The target is RING finger protein Z from Sabia mammarenavirus.

Target sequence: GNSKSKSKLSANQYEQQTVNSTKQVAILKRQAEPSLYGRHNCRCCWFANTNLIKCSDHYICLKCLNIMLGKSSFCDICGEELPTSIVVPIEPSAPPPED

Starting minibinder: NTMIRILKIILRMMKLKRQLMNSENRRERRRLIRELQRLNRQLQQAYREQMRRGDPQYAEDMRDIARLIESGSRYIRLVA

Folding the sequences together gives this model.
Amino acid sequence: GNSKSKSKLSANQYEQQTVNSTKQVAILKRQAEPSLYGRHNCRCCWFANTNLIKCSDHYICLKCLNIMLGKSSFCDICGEELPTSIVVPIEPSAPPPED
Amino acid sequence: NTMIRILKIILRMMKLKRQLMNSENRRERRRLIRELQRLNRQLQQAYREQMRRGDPQYAEDMRDIARLIESGSRYIRLVA
């Protein structure tokens, strides 16, 4: 008998199951992307936030920073001294004009 | 699929953390913290299972997940 025909059918069924699982992983990764792959997310609560404060080599949102400061002067994540002065970027005035 | 389980746990924890950040009800906050603790233990178990499989297509993802597990445990301790 031709063994290629039988292994084709098994390979197709296995291949389709793998593709479906890979697609579902990709969908879930996209949904989790702000926590998994965001380099500027709050390292404590995992959320992207416009009010992030740079610690040593990571970011903390204002809510998490306030909670940490209520307990200690040191970051619960990296152990370095927490920032006690918040540098707020100067509000942008307007979009840059076209040159 | 253990990778699917890991990602679903992460998404559930993200939802609970958002609810916790917006909640001032003491009873609700305690419930959310207990659920986060349970999910964090489940995430660690699923992570160890996936690491034992050693699937190379997810190696980079596993490094990111390990980072999240570490920070997630610290967050729970912080808000408890």

All structures and effects on binding described here are computed predictions, not measurements.

The first design changes binder Met14 to Arg in helix 1, where the methionine rests against the target's Ser35 and Trp46. The mutation is computed to be about neutral, and the starting sequence remains the best design so far. Arg14 hydrogen bonds to target Ser35 and the Gln31 backbone and lies against Phe47, while binder Ser71 loses a hydrogen bond to the backbone of target Arg43. The gains and losses may simply cancel.

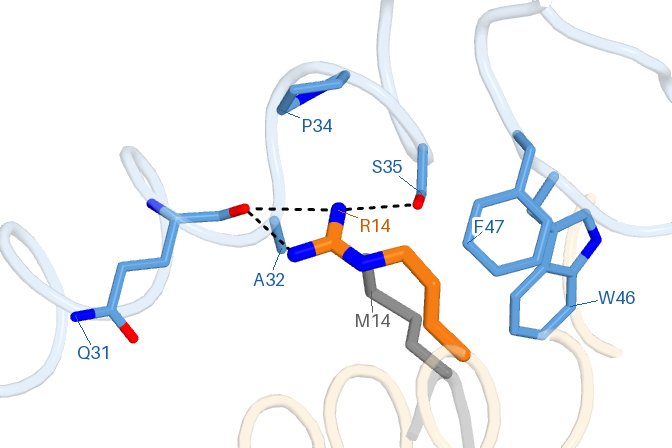
Binder Met14 to Arg, with the old side chain in gray, the new one in orange and target residues, including Gln31, Ser35, Trp46 and Phe47, in blue. Throughout, dashed lines are the polar contacts of just the one model drawn; the text follows the consensus of the predictions, so the two can differ.

Next, binder Leu11 to Ile is paired with Gly72 to Trp. Leu11, in helix 1, contacts target Gln31 and Ala32, and Gly72, in helix 3, just grazes target Trp46. The pair is computed to be probably unfavorable and is dropped. Neither new side chain can be placed reliably, so the contacts offer no explanation.

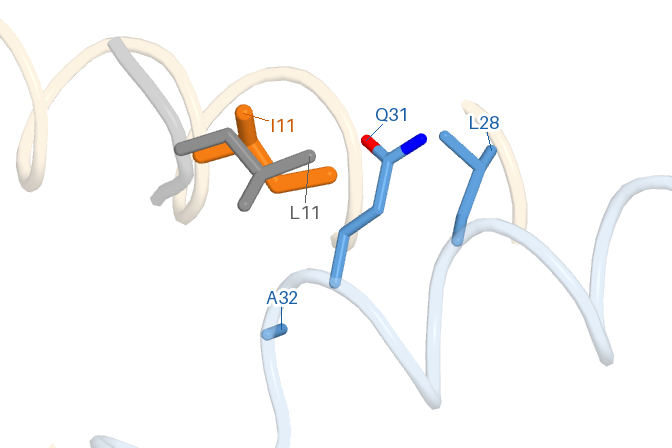
Binder Leu11 to Ile beside target Leu28, Gln31 and Ala32.

Another design combines Gly72 to Trp with Leu68 to Ile, one turn away on the binder's helix 3. The leucine sits against target Ser35, Leu36 and Trp46. This is computed to be unfavorable and is not kept. The pose is again too uncertain to read. Trp72 is common to both designs, which makes it a suspect, but neither tests it alone.

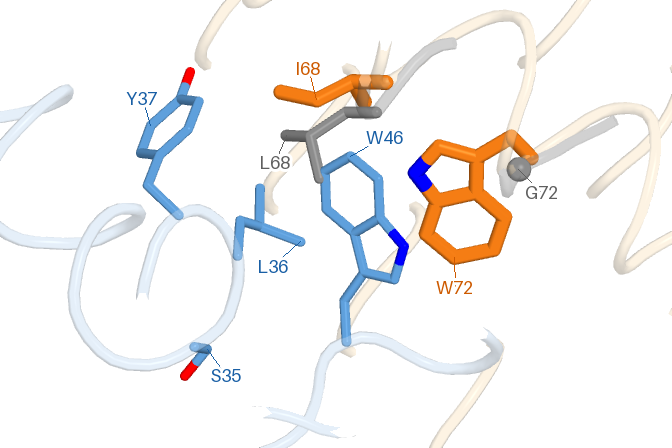
Binder Leu68 to Ile and Gly72 to Trp, with target Ser35, Leu36, Tyr37 and Trp46.

Binder Leu11 to Ile now comes with Arg67 to Lys. Arg67, in helix 3, hydrogen bonds to the backbone of target Leu36 and lies against target Arg43, another positive charge. The computed effect is roughly neutral, so neither mutation is retained. Ile11 keeps the leucine's contacts and adds target Leu28, while Lys67 only brushes Arg43. Isoleucine seems tolerable at position 11, which points further toward Trp72 as the earlier problem.

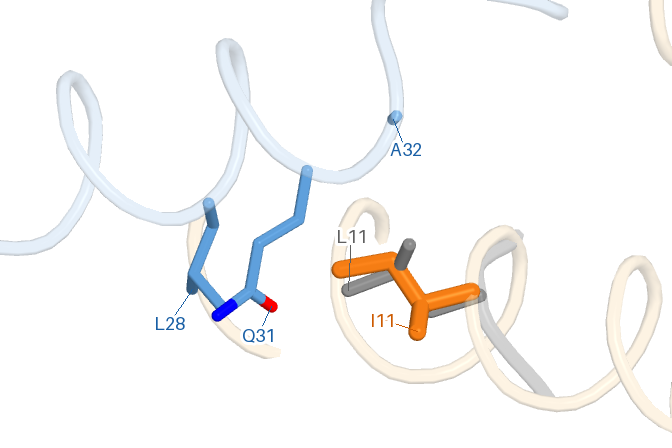
Binder Leu11 to Ile, shown with target Leu28, Gln31 and Ala32.

Two helix 3 mutations follow, Leu68 to Met and Tyr75 to Phe. Binder Leu68 covers target Ser35, Leu36 and Trp46, and Tyr75 lies against target Cys44, Cys45 and Cys64. Together they are computed to make little difference and are left behind. Met68 loses the Ser35 contact and Phe75 the Cys64 contact, but the rest hold. Similar hydrophobic side chains appear able to do much the same job here.

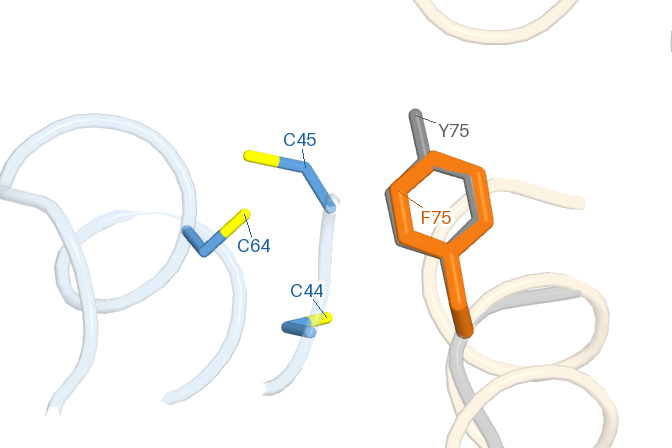
Binder Tyr75 to Phe next to target Cys44, Cys45 and Cys64.

In helix 1, binder Lys17 to Ile replaces a side chain that runs along target Cys45, Trp46 and Phe47. The mutation is computed to be favorable, and this becomes the best design so far. Ile17 touches the same residues, and binder Met14 now reaches Phe47 too. The likely reason is chemical fit: holding a lysine against sulfur and aromatic rings can partly strip water from its charge, whereas isoleucine covers that surface without the penalty.

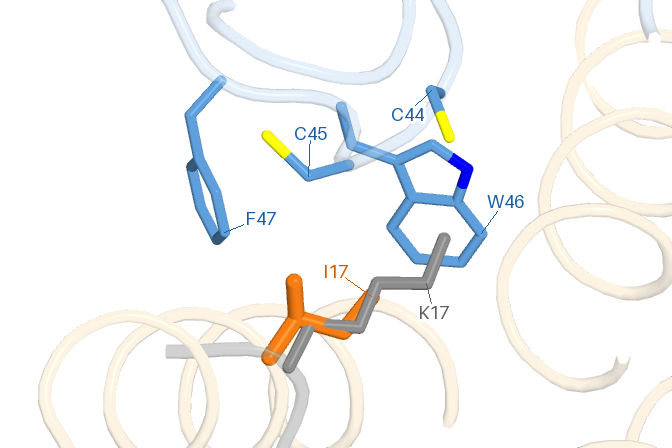
Binder Lys17 to Ile with target Cys44, Cys45, Trp46 and Phe47.

On that background come Met3 to Trp and Leu78 to Pro, near opposite ends of the binder chain. Met3 makes only glancing contact with target Val25. Leu78 nestles against target Ile67, Met68 and Lys71, and its backbone hydrogen bonds to that lysine. The design is computed to be unfavorable and is discarded. Trp3 does settle against Val25, but Pro78 has no lasting contact with the target. Losing the leucine's hydrophobic patch, perhaps with proline distorting the end of helix 3, is a plausible cause, though the mutations are not separated.

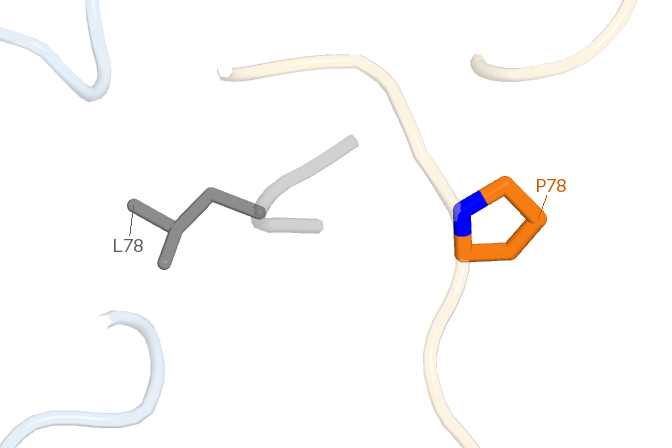
Binder Leu78 to Pro, with the old binder overlaid on the new pose and no target residue near enough to draw.

Binder Ile17 to Phe puts an aromatic ring at the position facing target Cys45, Trp46 and Phe47. It is computed to be about neutral, so isoleucine stays. Phe17 contacts Trp46 and Phe47 but no longer Cys45. This suggests that being nonpolar is what counts here, with no added return from a larger ring.

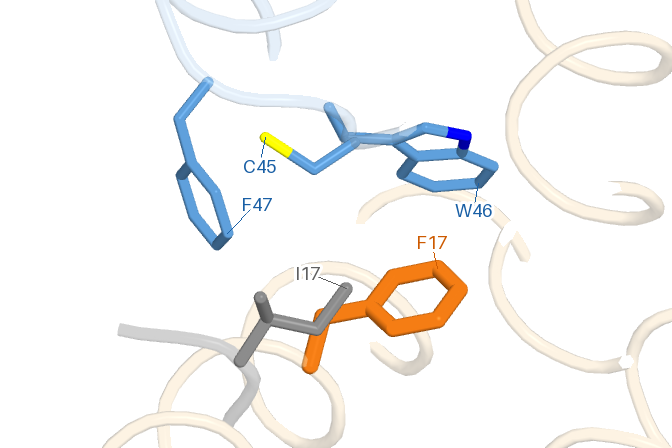
Binder Ile17 to Phe beside target Cys45, Trp46 and Phe47.

The next design carries Ile10 to Leu and Arg77 to Trp. Both binder positions are on the fringe of the interface, Ile10 skimming target Ala32 and Trp46, and Arg77 skimming target Lys71. The computed result is essentially unchanged, and neither is adopted. Leu10 now rests on Trp46 and Trp77 on Lys71, but binder Ile17 loses target Cys45. Closer contact at the edge does not necessarily improve the whole.

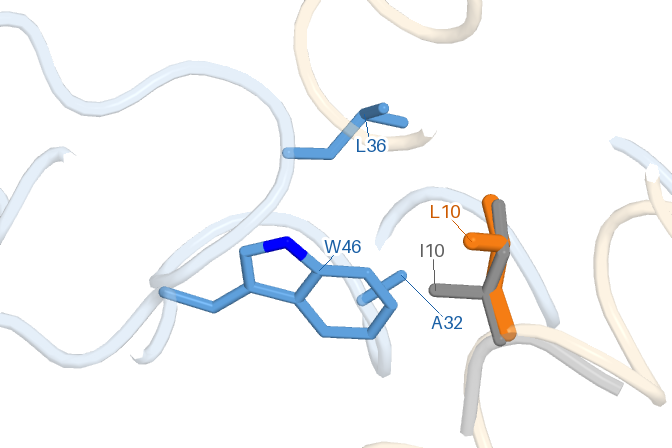
Binder Ile10 to Leu with target Ala32, Leu36 and Trp46.

Binder Gly72 to Ala adds just a methyl group where helix 3 passes target Trp46. This is computed to be unfavorable, and glycine stays. Ala72 presses against Trp46, but binder Ser71 trades its hydrogen bond to that tryptophan for plain contact, and Ile17 loses target Cys45. Glycine probably leaves the room the helix needs to sit properly against the ring, which would also fit the Trp72 results.

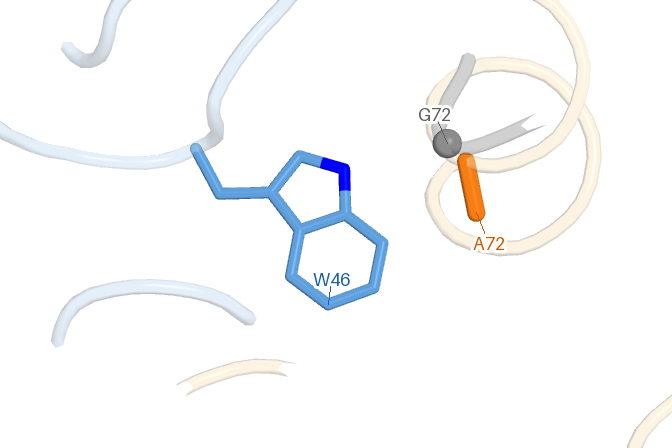
Binder Gly72 to Ala next to target Trp46.

Met14 to Arg is then tried with Glu24 to Arg. With Ile17 present, binder Met14 touches target Ala32, Ser35, Trp46 and Phe47, while Glu24 lies in a binder loop without a consistent target contact. The pair is computed to be slightly favorable, and both are carried forward. Arg14 hydrogen bonds to Ser35 while lying against Ser35, Trp46 and Phe47, and Arg24 stays out of contact. Arginine may suit this spot because its long stem can cover the rings while its tip finds a polar partner. Still, it was neutral by itself in the starting design, so the small gain cannot be assigned to either mutation.

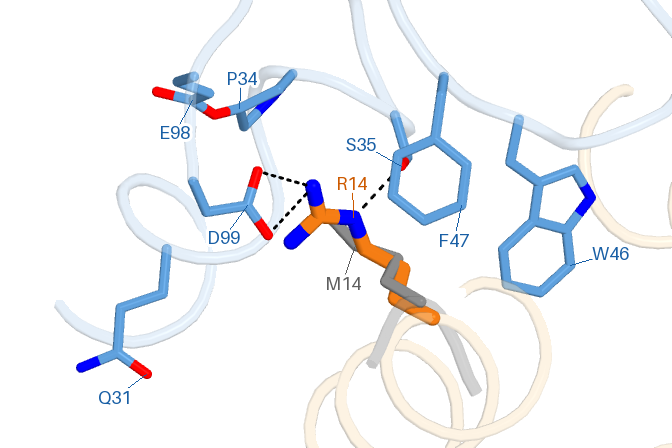
Binder Met14 to Arg among target residues including Gln31, Ser35, Trp46 and Phe47.

From there, binder Ile17 to Lys is combined with Asn25 to Ser. Ile17 covers target Cys45, Trp46 and Phe47, and Asn25 is a loop residue with no stable partner on the target. The design is computed to be strongly unfavorable and is rejected. Lys17 hydrogen bonds to the backbone of target Cys44 but loses Phe47, and binder Arg14 no longer lies against target Ser35 and Trp46. Ser25 makes no regular contact, so the returning charge looks the likelier cause.

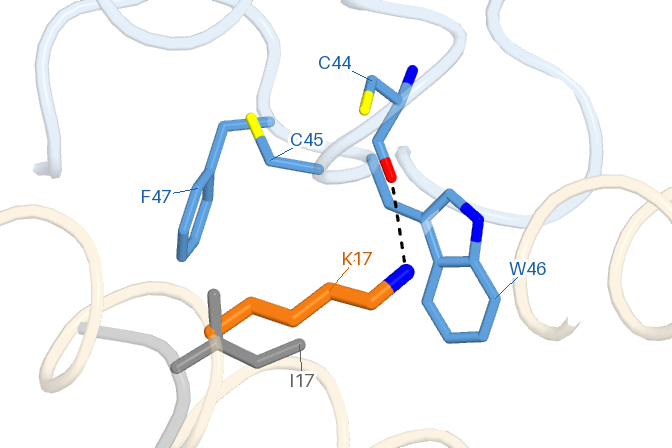
Binder Ile17 to Lys with target Cys44, Cys45, Trp46 and Phe47.

Binder Ile17 to Lys is also made alone, against that same target patch. It too is computed to be strongly unfavorable, so Ile17 stays, and the loop mutation is not needed to explain the previous result. Here Lys17 keeps all of isoleucine's partners and adds the hydrogen bond to target Cys44, yet binder Arg14 again loses its close fit to target Ser35 and Trp46. An extra hydrogen bond apparently cannot pay for a charge on this nonpolar surface. Repulsion from Arg14, one turn away, may add to the cost.

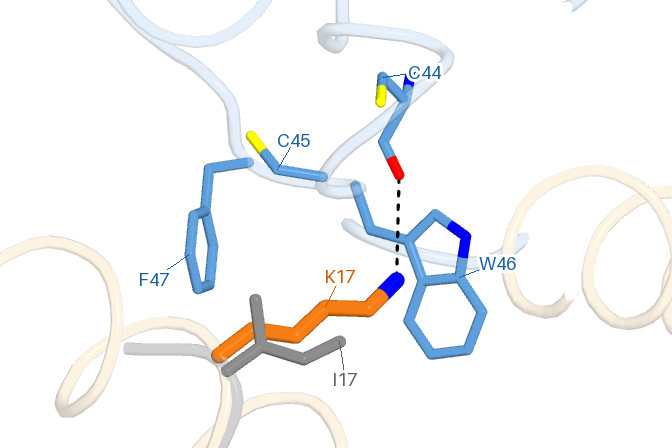
Binder Ile17 to Lys as a single mutation, beside target Cys44, Cys45, Trp46 and Phe47.

Another design pairs Arg12 to Gln with Asp64 to Ala. Binder Arg12, in helix 1, has no persistent target contact, while Asp64, in helix 3, sits against target Leu36 and Tyr37. The combination is computed to be favorable and becomes the best design so far. Ala64 keeps those neighbors, Gln12 remains off the interface, and the backbone of binder Asp61 gains a hydrogen bond to Tyr37. A methyl group probably suits the leucine and aromatic ring better than a carboxylate does, though a contribution from Gln12 cannot be excluded.

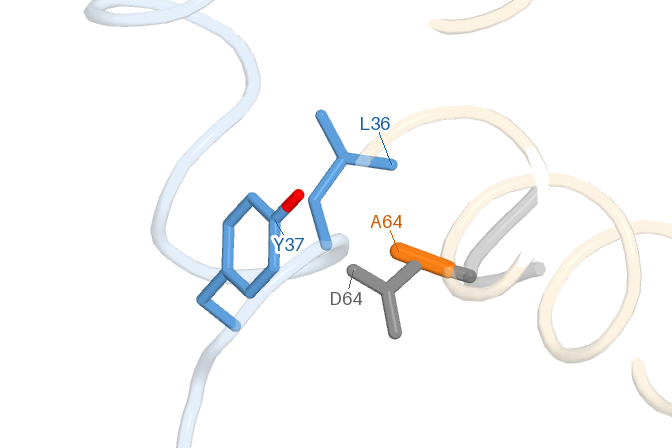
Binder Asp64 to Ala with target Leu36 and Tyr37.

Next are binder Met21 to Gln and Asp61 to Phe. Met21, in helix 1, touches target Cys45 and Lys63, with a hydrogen bond from its backbone to the lysine. Asp61, in helix 3, forms a salt bridge with target Lys29 and hydrogen bonds to target Tyr37. The net effect is computed to be about neutral, and the design is set aside. Gln21 retains only the backbone hydrogen bond, and Phe61 leans on target Lys29 and Leu36. Nonpolar contact may be compensating for the lost polar interactions.

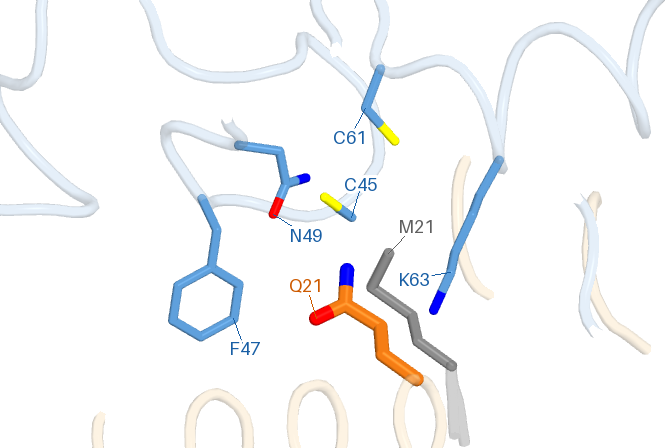
Binder Met21 to Gln near target residues including Cys45, Phe47 and Lys63.

Binder Met13 to Arg changes a helix 1 residue that rests on target Trp46. The mutation is computed to be unfavorable, so methionine is kept. Arg13 hardly reaches the ring, and neighboring Arg14 loses its hydrogen bond to target Ser35 and its fit against Ser35 and Trp46. New hydrogen bonds to the target backbone at Gln31 and Glu98 do not make up for this. As at position 17, a charge seems a poor substitute for hydrophobic cover around the tryptophan.

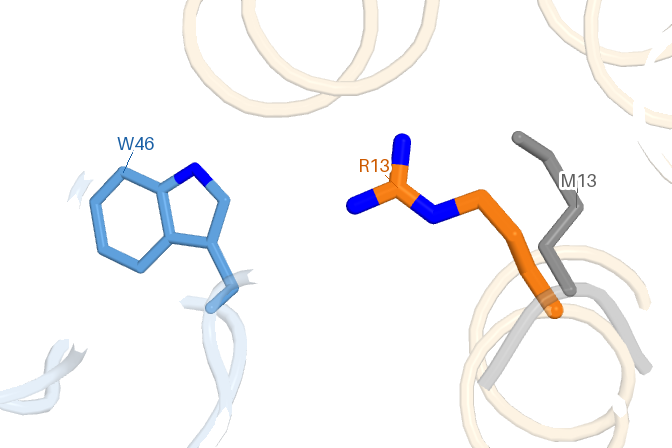
Binder Met13 to Arg beside target Trp46.

Binder Leu11 to Ile and Gly72 to Trp are now applied to the best design so far, where Leu11 contacts target Gln31 and Ala32, and Gly72 lightly touches target Cys44 and Trp46. The pair is computed to be unfavorable and is not carried forward. Ile11 adds target Leu28, and Trp72 lies against target Cys45 and Trp46, hydrogen bonding to the Cys45 backbone. However, binder Met13 and Arg14 both lose Trp46. The bulky ring probably makes its own contacts at the expense of those from helix 1.

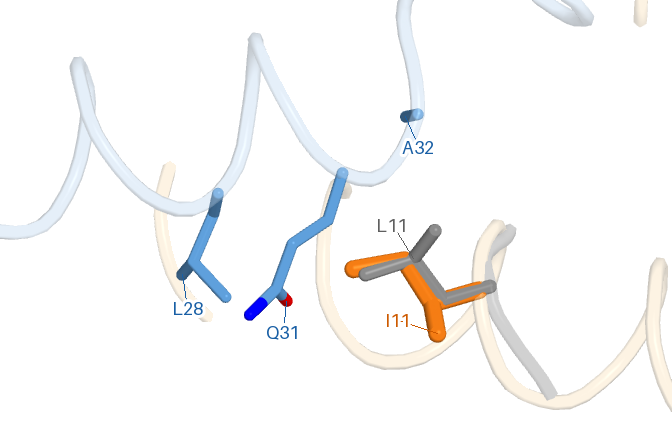
Binder Leu11 to Ile alongside target Leu28, Gln31 and Ala32.

The same binder positions, starting from the same contacts, take Leu11 to Tyr and Gly72 to Val. This design is computed to be strongly unfavorable and is dropped. Tyr11 only grazes target Gln31, and Val72 only grazes target Phe47. Binder Met13 loses target Trp46, and Arg14 loses its hydrogen bond to target Ser35. Valine fits the pattern of trouble with any side chain tried at 72, but tyrosine may also be too large for its site, and their shares cannot be separated.

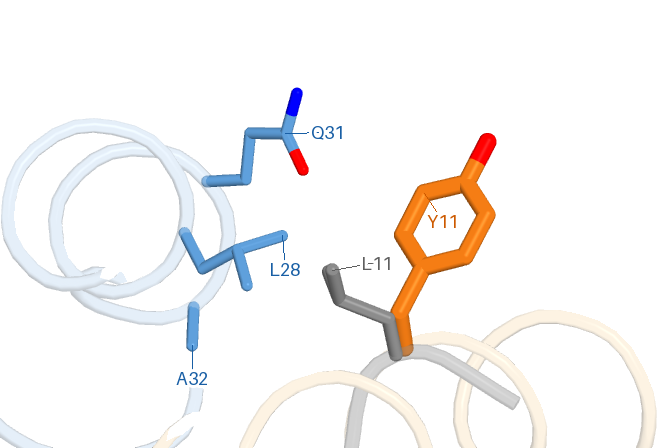
Binder Leu11 to Tyr with target Leu28, Gln31 and Ala32.

The best design overall carries Arg12 to Gln, Met14 to Arg, Lys17 to Ile, Glu24 to Arg and Asp64 to Ala. Together these are computed to be strongly favorable relative to the start, with moderate confidence in the predicted interface.

Final sequence: NTMIRILKIILQMRKLIRQLMNSRNRRERRRLIRELQRLNRQLQQAYREQMRRGDPQYAEDMRAIARLIESGSRYIRLVA

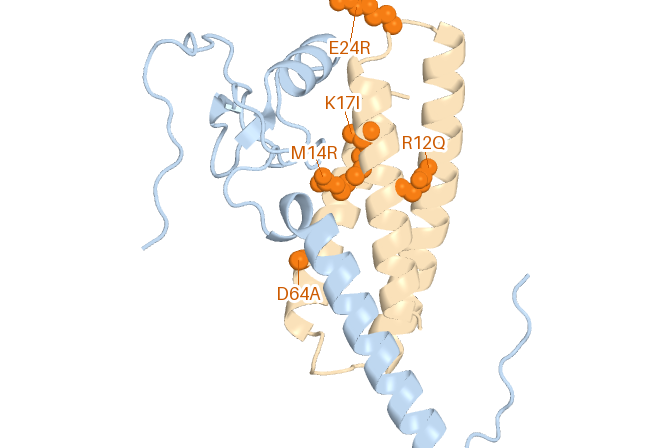
The whole final complex, with the target in pale blue, the binder in pale orange and side chains that differ from the start as orange spheres.

For this target, the predictions favor a binder that surrounds the Cys45, Trp46 and Phe47 patch with nonpolar side chains. The clearest case is binder position 17, where Ile or Phe serves, supported by Met13 and by Leu or Met at 68. Binder position 14 accepts Met or an Arg that also reaches target Ser35. Glycine is preferred at binder position 72, next to the Ser71 that hydrogen bonds to the target tryptophan.

Around that center, the favored design lays binder Ile4, Leu7 and Leu11 along the target's helical stretch from Ser21 to Ala32. It puts a small, uncharged Ala64 against target Leu36 and Tyr37, an aromatic residue at 75 against the target cysteines, and Leu78 against target Ile67 and Met68. Salt bridges join binder Asp61 to target Lys29 and binder Arg74 to target Asp76, although the former appears replaceable and the latter is untested.

The predictions argue against Lys at binder position 17, Arg at 13 and added bulk at 72, and less certainly against Pro at 78 or Tyr at 11. They favor matching the chemistry around target Trp46 over adding hydrogen bonds or contacts that disturb it.